# Mutating a minibinder against a CheW-like protein

The target is a CheW-like domain-containing protein from the Bacteroidota/Chlorobiota group, possibly a single domain of it: MKSEEDKIISFLSFRLGKETFATNVSVTNKILQLPEITKVPNADKNMIGIINHHGNVLPVYDINQEMESGDNNYNKNTCVIILSVEDAGGESQFGLVVDEVLSVDEINENELLPPPKLGSNNNLKNIEAIFKKEDDFIMILNIEEVFKNINN

The starting design is a 70-residue minibinder: QKLKEGSPLWEDKKGDKYLAHWGQRDKRPFYTLARFKPTDEPNVFELDKVKRVPKSEVKSKQDVIDLFNQ

Predicted complex (target, then binder):
Amino acid sequence: MKSEEDKIISFLSFRLGKETFATNVSVTNKILQLPEITKVPNADKNMIGIINHHGNVLPVYDINQEMESGDNNYNKNTCVIILSVEDAGGESQFGLVVDEVLSVDEINENELLPPPKLGSNNNLKNIEAIFKKEDDFIMILNIEEVFKNINN
Amino acid sequence: QKLKEGSPLWEDKKGDKYLAHWGQRDKRPFYTLARFKPTDEPNVFELDKVKRVPKSEVKSKQDVIDLFNQ
């Protein structure tokens, strides 16, 4: 029973404000430390700038809205995680500013729990699952929904 | 150097980056370890390997580096 159902998924965990989120490493396995972000005036409200990524423009977003921290200053632990999402024409990439990369965790698929109904300040579409680590719950982002929301 | 319960990314002399985060599963303490390697883009690092080891095998940041270089 266990061996046939034991699918292990690796998640990159990171902090946004006071909350911990995670993404599947299959959609984010690269991080950029100490990025030089080029500001873009009057872009989308979540877009903070762009980075030159291998000769291409990588848009960078900050989704930790003011209600989570009110802190919008970047520090020495700030990273950009590079996320891949598929759209109709292929793969798109974007950067997500995170306050700190925390861990890479291997989680058995059967340990995943459904997202909370009245949990964090995020809506349920942006969270696809949660897992428990010690006494904390880590929220797994639905990257396709996040990408859809920040591009609308 | 000694490990804390969660350490921010640290670098070895070759430029590889490491994470170590400890936890407990079924009352057994362990570390989840990750190594990131530099890419051809400056300051961009790519996840290389993930390991899970008993807490007793790791006392320092150097132990983590050694485990990945076995």

The site centres on two stretches of the target, Asn29 to Gln33 and Glu100 to Asn108, with His53, His54, Glu111 and Lys133 nearby. All structures and binding effects here are model predictions, so experiments might show something different.

Each trial mutates the binder and compares it with the parent sequence, the best design up to that point.

## Trial 1: F45W

What happens when Phe45, on the binder's fourth strand, becomes tryptophan?

Result: The modelled interface improves, and F45W joins the parent sequence. Both residues make the same backbone-to-backbone hydrogen bond with target Ile31, so the contacts do not explain the gain.

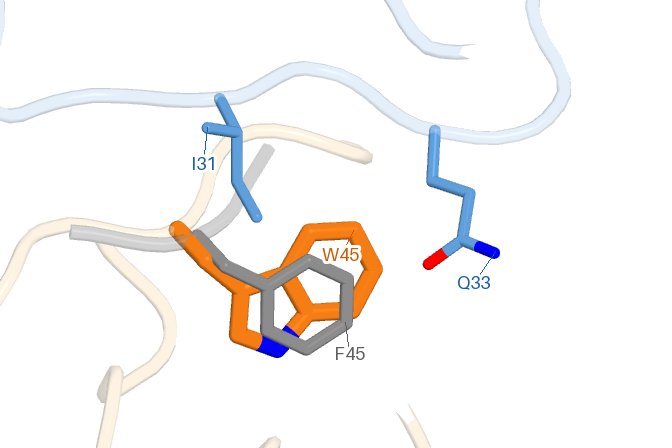
F45W near target Ile31 and Gln33, with the old side chain in gray, the new one in orange and target residues in blue. Only one of the repeated predictions is pictured each time, with dashes for its possible hydrogen bonds; the discussion ignores those that don't recur across predictions.

## Trial 2: K17R

How does arginine compare with Lys17 on the binder's second strand?

Result: K17R is predicted to be harmful and is dropped. Arginine keeps the hydrogen bond to target Gln33, but binder Leu9 and Trp22 lose touch with target Ile31 and Glu134, respectively. The bulkier tip may shift its surroundings.

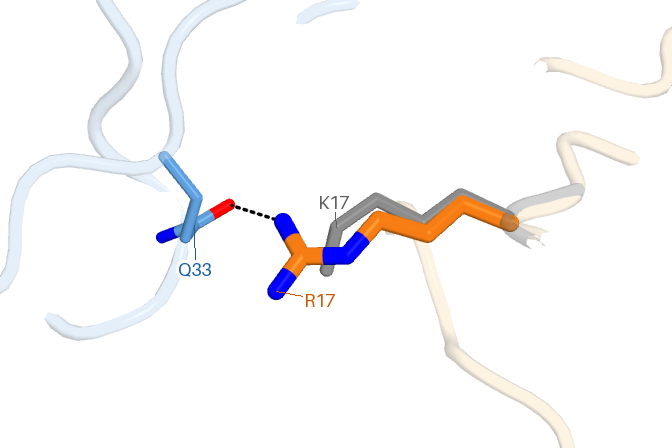
K17R beside target Gln33.

## Trial 3: V50A

What follows from trimming Val50 on the binder's fourth strand?

Result: V50A is predicted to be tolerated, and the parent sequence stays. Valine rests against target Val104 and Glu106, whereas alanine reaches only Val104. The contact with Glu106 appears dispensable.

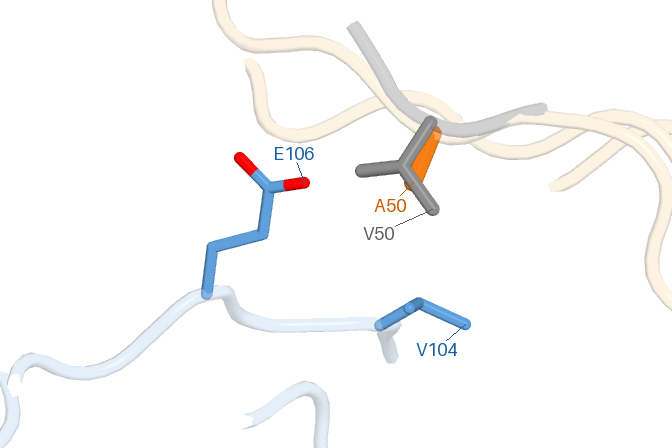
V50A with target Val104 and Glu106.

## Trial 4: E46D

What does shortening Glu46, on the same binder strand, do?

Result: The variant is predicted to bind more weakly and is set aside. Glutamate hydrogen-bonds to target Asn29 and lies against target Lys30. Aspartate stays against Lys30 and forms a salt bridge with it, but loses Asn29. A new charge pair evidently need not mean a better interface.

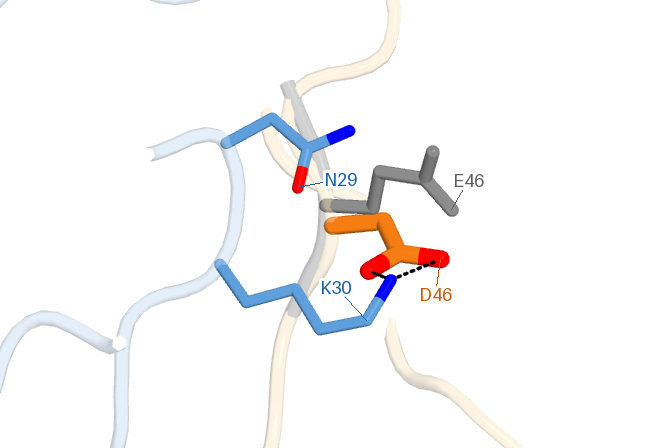
E46D with target Asn29 and Lys30.

## Trial 5: E46W

How does a large aromatic residue fare at binder position 46?

Result: E46W scores below the parent sequence and is not kept. Tryptophan only grazes target Asn29 and Lys30. Its rigid rings probably cannot settle against this polar pair as the flexible glutamate does.

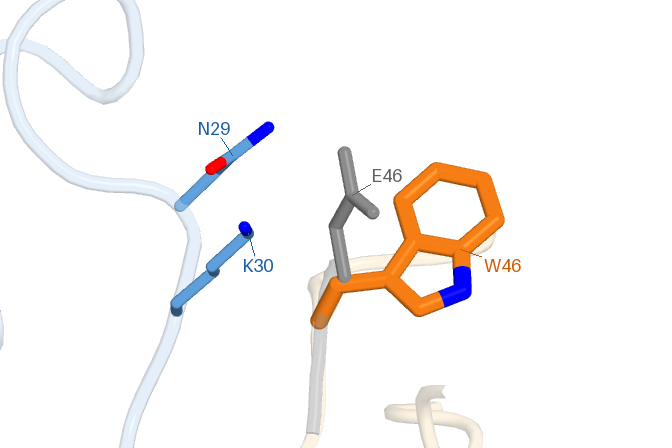
E46W beside target Asn29 and Lys30.

## Trial 6: F36I

What if isoleucine replaces Phe36 on the binder's third strand?

Result: The mutation is predicted to be severely damaging and is discarded. Phenylalanine lies against target Ile31, while the variant cannot be placed reliably on the target. Isoleucine is also hydrophobic, so the ring's reach and flat shape probably matter, for the interface or for the binder's fold.

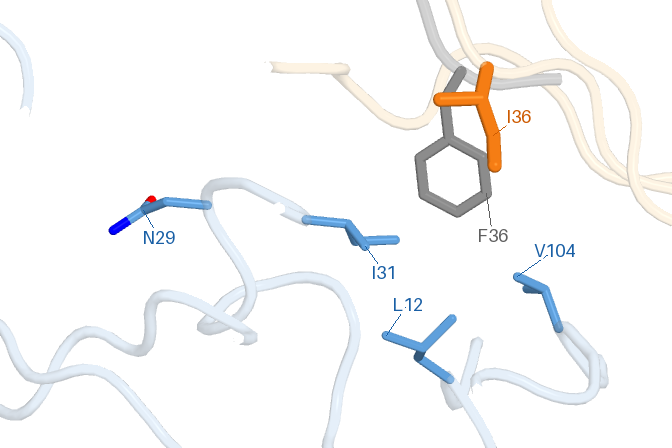
F36I among target Leu12, Asn29, Ile31 and Val104.

## Trial 7: L19F

What is the effect of phenylalanine at Leu19, on the binder's second strand?

Result: L19F scores far below the parent sequence, which stands. Leucine nestles against target Val101, Leu102 and Ser103. The variant's binding mode is uncertain, but a plausible explanation is that this spot has no room for a ring.

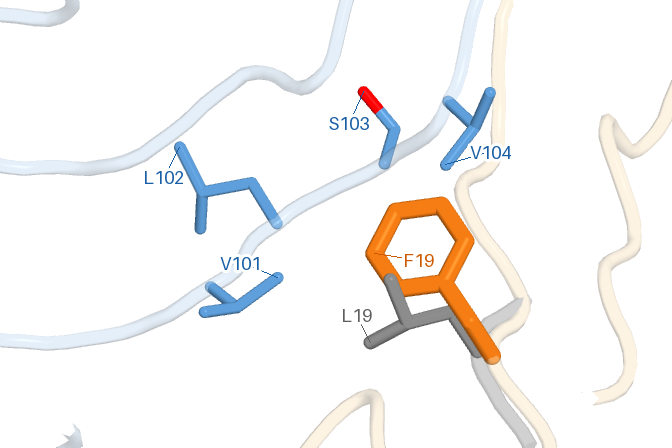
L19F, overlaid on the earlier design's pose, with target Val101, Leu102, Ser103 and Val104.

## Trial 8: P8G+T32V

How does the binder respond to glycine at loop residue Pro8 plus valine at third-strand Thr32?

Result: The modelled interface deteriorates, and the pair is dropped. Proline touches target Asn77, whereas glycine just brushes target Glu100 and Val101. Threonine skims target Val104 and Asp105, while valine sits against target Glu106. Binder Lys17 and Gln24 also lose hydrogen bonds to target Gln33 and Glu134, respectively. Glycine may loosen the loop, but neither mutation is tested alone.

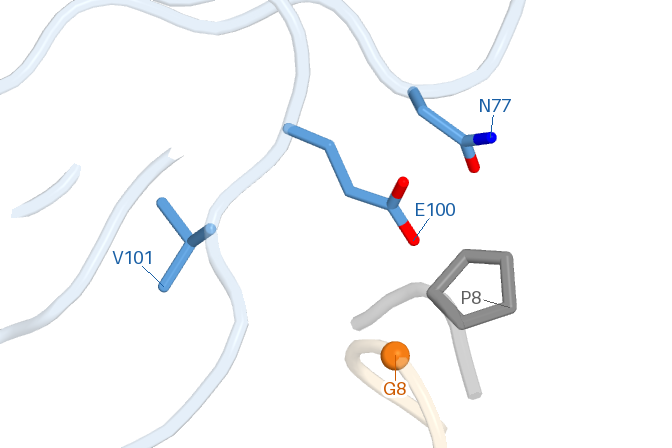
P8G near target Asn77, Glu100 and Val101.

## Trial 9: K13E+H21K

What comes of reversing the charge at binder loop residue Lys13 while placing lysine at second-strand His21?

Result: Together they are predicted to be harmless, and the parent sequence is retained. Position 13 has no lasting contact with the target in either form. His21 touches target Leu102, Ser103 and Lys133 and hydrogen-bonds to the last, while lysine keeps only Ser103. Binder Glu41 gains a hydrogen bond to target His54, which might offset the loss.

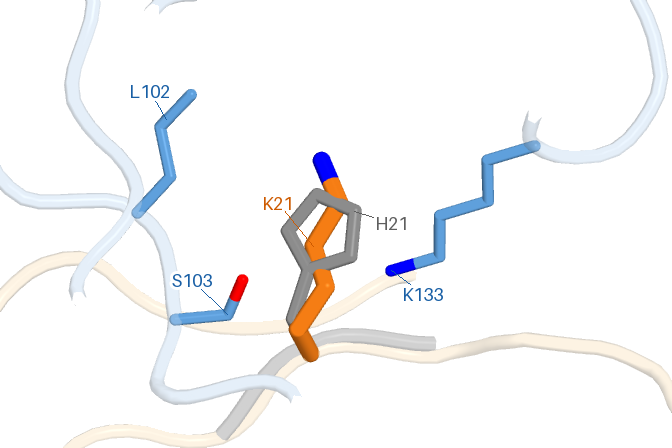
H21K with target Leu102, Ser103 and Lys133.

## Trial 10: E46I+R52K

What do isoleucine at Glu46 and lysine at Arg52 do to the binder's fourth strand?

Result: The pair scores about level with the parent sequence and is not adopted. Isoleucine gives up the hydrogen bond to target Asn29 but lies against both Asn29 and Lys30. Lysine loses arginine's faint contact with target Glu106. Since aspartate and tryptophan each lose hold of Asn29, close contact with both target residues may matter more at position 46 than charge, though the second mutation clouds the comparison.

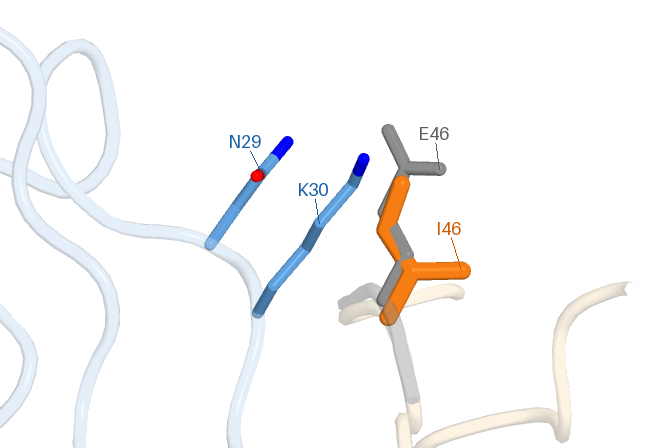
E46I against target Asn29 and Lys30.

## Trial 11: V44Q

How does polar glutamine perform in place of the binder's fourth-strand Val44?

Result: Predicted binding is essentially unchanged, so valine stays. Glutamine keeps the contact with target Lys30, adds target Leu32 and hydrogen-bonds to target His53. Meanwhile, binder Glu41 loses its bond to His53 and binder Lys17 its bond to target Gln33, so gains and losses may cancel.

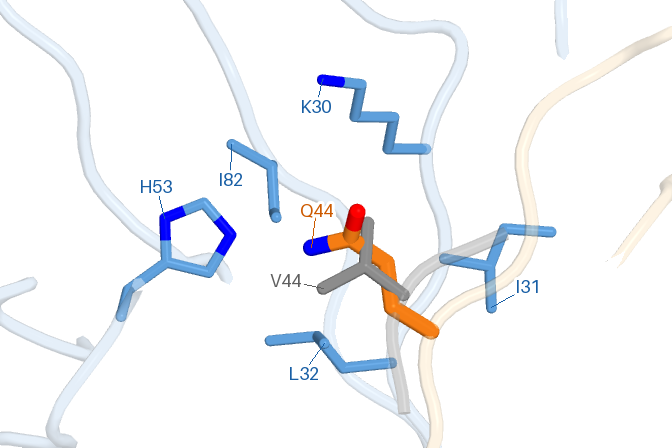
V44Q with target Lys30, Ile31, Leu32, His53 and Ile82.

## Trial 12: A34P

What happens with proline at Ala34, on the binder's third strand?

Result: A34P is predicted to be very harmful and is rejected. Alanine's methyl group meets target Val104, but the variant has no dependable docked arrangement. Proline lacks an amide hydrogen and restricts the backbone, so it probably disrupts the strand.

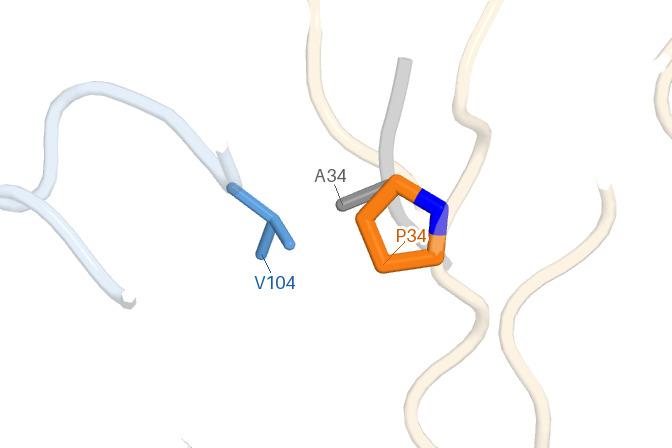
A34P beside target Val104.

## Trial 13: H21N

How does asparagine compare with the binder's His21?

Result: H21N is predicted to be advantageous and enters the parent sequence. Asparagine no longer rests against target Leu102 or Lys133, but keeps the Ser103 contact and the hydrogen bond to Lys133, adding one to target Asp105. Its amide can both donate and accept, which probably suits these oppositely charged neighbours. Elsewhere, binder Ser7 and Pro8 gain contacts with target Asn77 and Leu102, while binder Leu9 and Gln24 lose target Ile31 and Glu134.

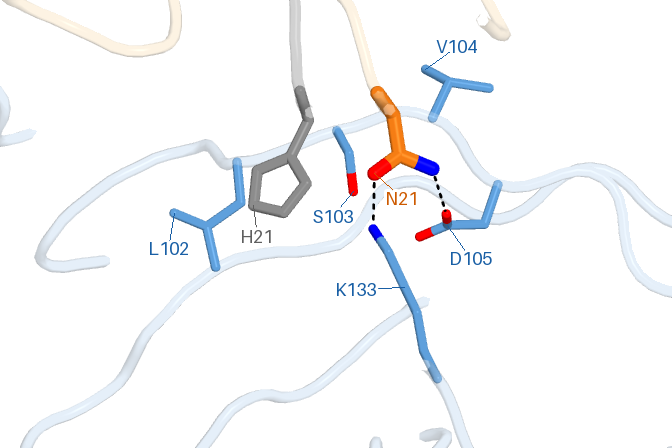
H21N with target Leu102, Ser103, Val104, Asp105 and Lys133.

## Trial 14: G23Q+T32V

What follows when the binder's second-strand Gly23 becomes glutamine and Thr32 becomes valine?

Result: The variant is predicted to bind much more tightly, and both mutations are carried forward. Glycine has no persistent target contact, whereas glutamine lies along target Asp105 and Glu106 and hydrogen-bonds to the Glu106 backbone. Valine keeps threonine's contact with Glu106 and adds hydrophobic target Val104, although binder Leu19 loses target Leu102. Fuller coverage of this target strand is a likely reason for the gain, but the credit cannot be divided between the mutations.

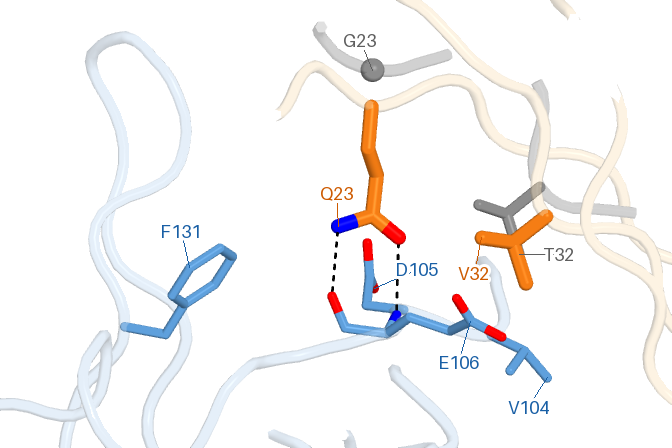
G23Q+T32V with target Val104, Asp105, Glu106 and Phe131.

## Trial 15: W45F

What does returning binder Trp45 to phenylalanine do in this background?

Result: The reversal is predicted to be tolerated, and tryptophan remains. The backbone hydrogen bond to target Ile31 persists. Tryptophan's earlier advantage does not reappear, so it may depend on the rest of the sequence.

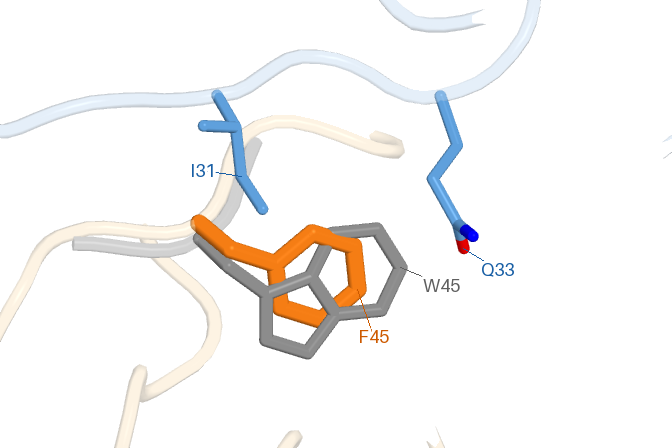
W45F near target Ile31 and Gln33.

## Trial 16: D40Q

What is the effect of removing the charge from binder loop residue Asp40?

Result: D40Q scores about the same as the parent sequence and is not taken up. Neither residue engages the target consistently, which probably explains the indifference.

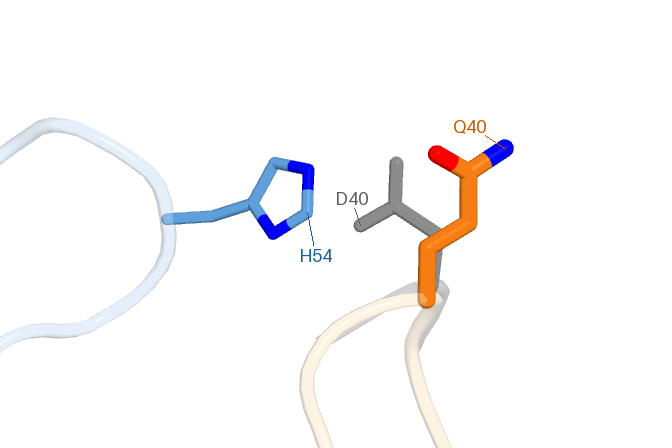
D40Q near target His54.

## Trial 17: N21R

How does arginine fare in place of the binder's Asn21?

Result: The modelled interface deteriorates sharply, so asparagine stays. Arginine still touches target Ser103, but loses the hydrogen bonds to target Asp105 and Lys133 and brings its positive charge close to Lys133. Binder Gln23 also trades its bond to the target Glu106 backbone for one to Asp105. Repulsion and bulk may both contribute. Charge alone is an incomplete explanation, since lysine is tolerated in trial 9, albeit against a histidine parent and alongside K13E.

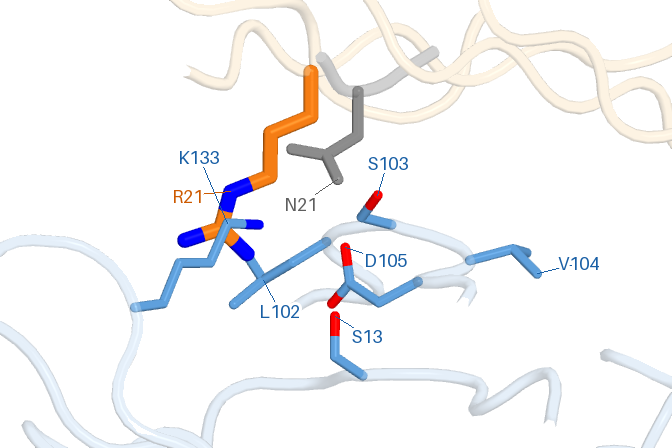
N21R with target Ser13, Leu102, Ser103, Val104, Asp105 and Lys133.

## Trial 18: R25Q+R52F

What if the binder's second-strand Arg25 becomes glutamine and fourth-strand Arg52 becomes phenylalanine?

Result: The combination is predicted to be highly damaging and is discarded. In the parent sequence, Arg25 hydrogen-bonds to the target Glu106 backbone and forms a salt bridge with target Glu111, while Arg52 pairs with Glu106. The variant finds no trustworthy placement. Losing both positive charges beside this acidic patch is the likely cause, though their separate roles are unresolved.

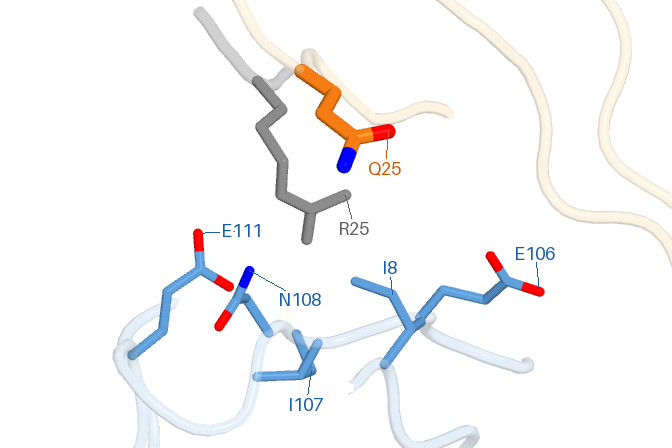
R25Q with target Ile8, Glu106, Ile107, Asn108 and Glu111.

## Trial 19: W45V

How does the much smaller valine compare with binder Trp45?

Result: W45V is predicted to be harmless but no improvement, and the parent sequence is kept. Valine preserves the backbone bond to target Ile31 and also nestles against it. Binder Leu9 and Lys17 gain contact with target Gln33, and binder Glu46 bonds to target Asn29, while binder Asn21 loses its bonds to target Asp105 and Lys133. These changes may balance out.

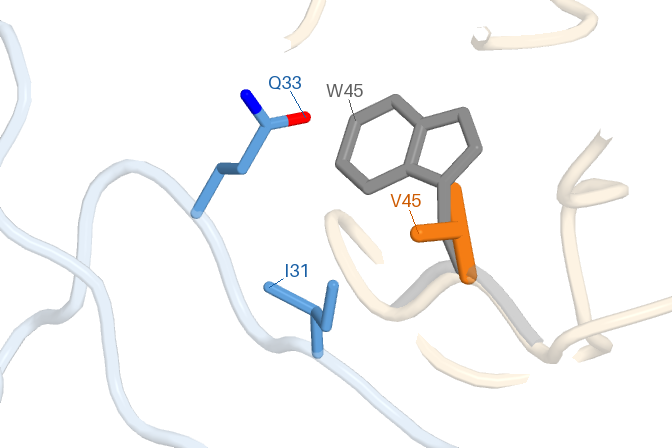
W45V with target Ile31 and Gln33.

## The best design

The best design comes from trial 14 and carries H21N+G23Q+T32V+F45W. It scores far above the starting design, and its interface is predicted with confidence.

Its sequence is: QKLKEGSPLWEDKKGDKYLANWQQRDKRPFYVLARFKPTDEPNVWELDKVKRVPKSEVKSKQDVIDLFNQ

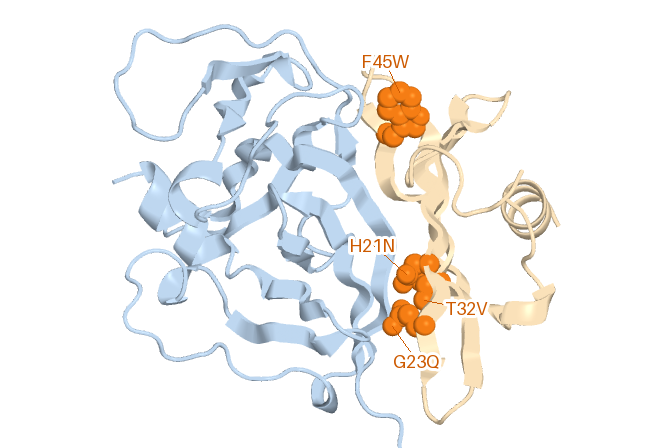
The whole final complex, with the target in pale blue, the binder in pale orange and side chains that differ from the start as orange spheres.

## What this target wants from a binder

The predictions favor a binder that pairs backbone to backbone with the target, through Asn43, Trp45 and Leu47 to target Gln33, Ile31 and Asn29. Position 45 accepts tryptophan, phenylalanine or valine in the final background. Binder position 46 does best with glutamate or, in a double mutant, isoleucine.

Beside this pairing, the models favor well-fitted hydrophobic side chains: binder Phe36 against target Ile31, Leu19 against target Val101 and Ser103, and Ala34 against target Val104. On the polar flank, they favor neutral asparagine at binder position 21, between target Asp105 and Lys133, and the combination of Gln23 and Val32 along target Val104 to Glu106. Binder Arg25 and Arg52 supply positive charge for target Glu111 and Glu106. Binder positions 40, 44 and 50 tolerate the replacements tried.

The predictions most strongly disfavor isoleucine at binder position 36, phenylalanine at 19, proline at 34, arginine at 21 and R25Q+R52F. Smaller penalties come with arginine at 17, aspartate or tryptophan at 46, and P8G+T32V.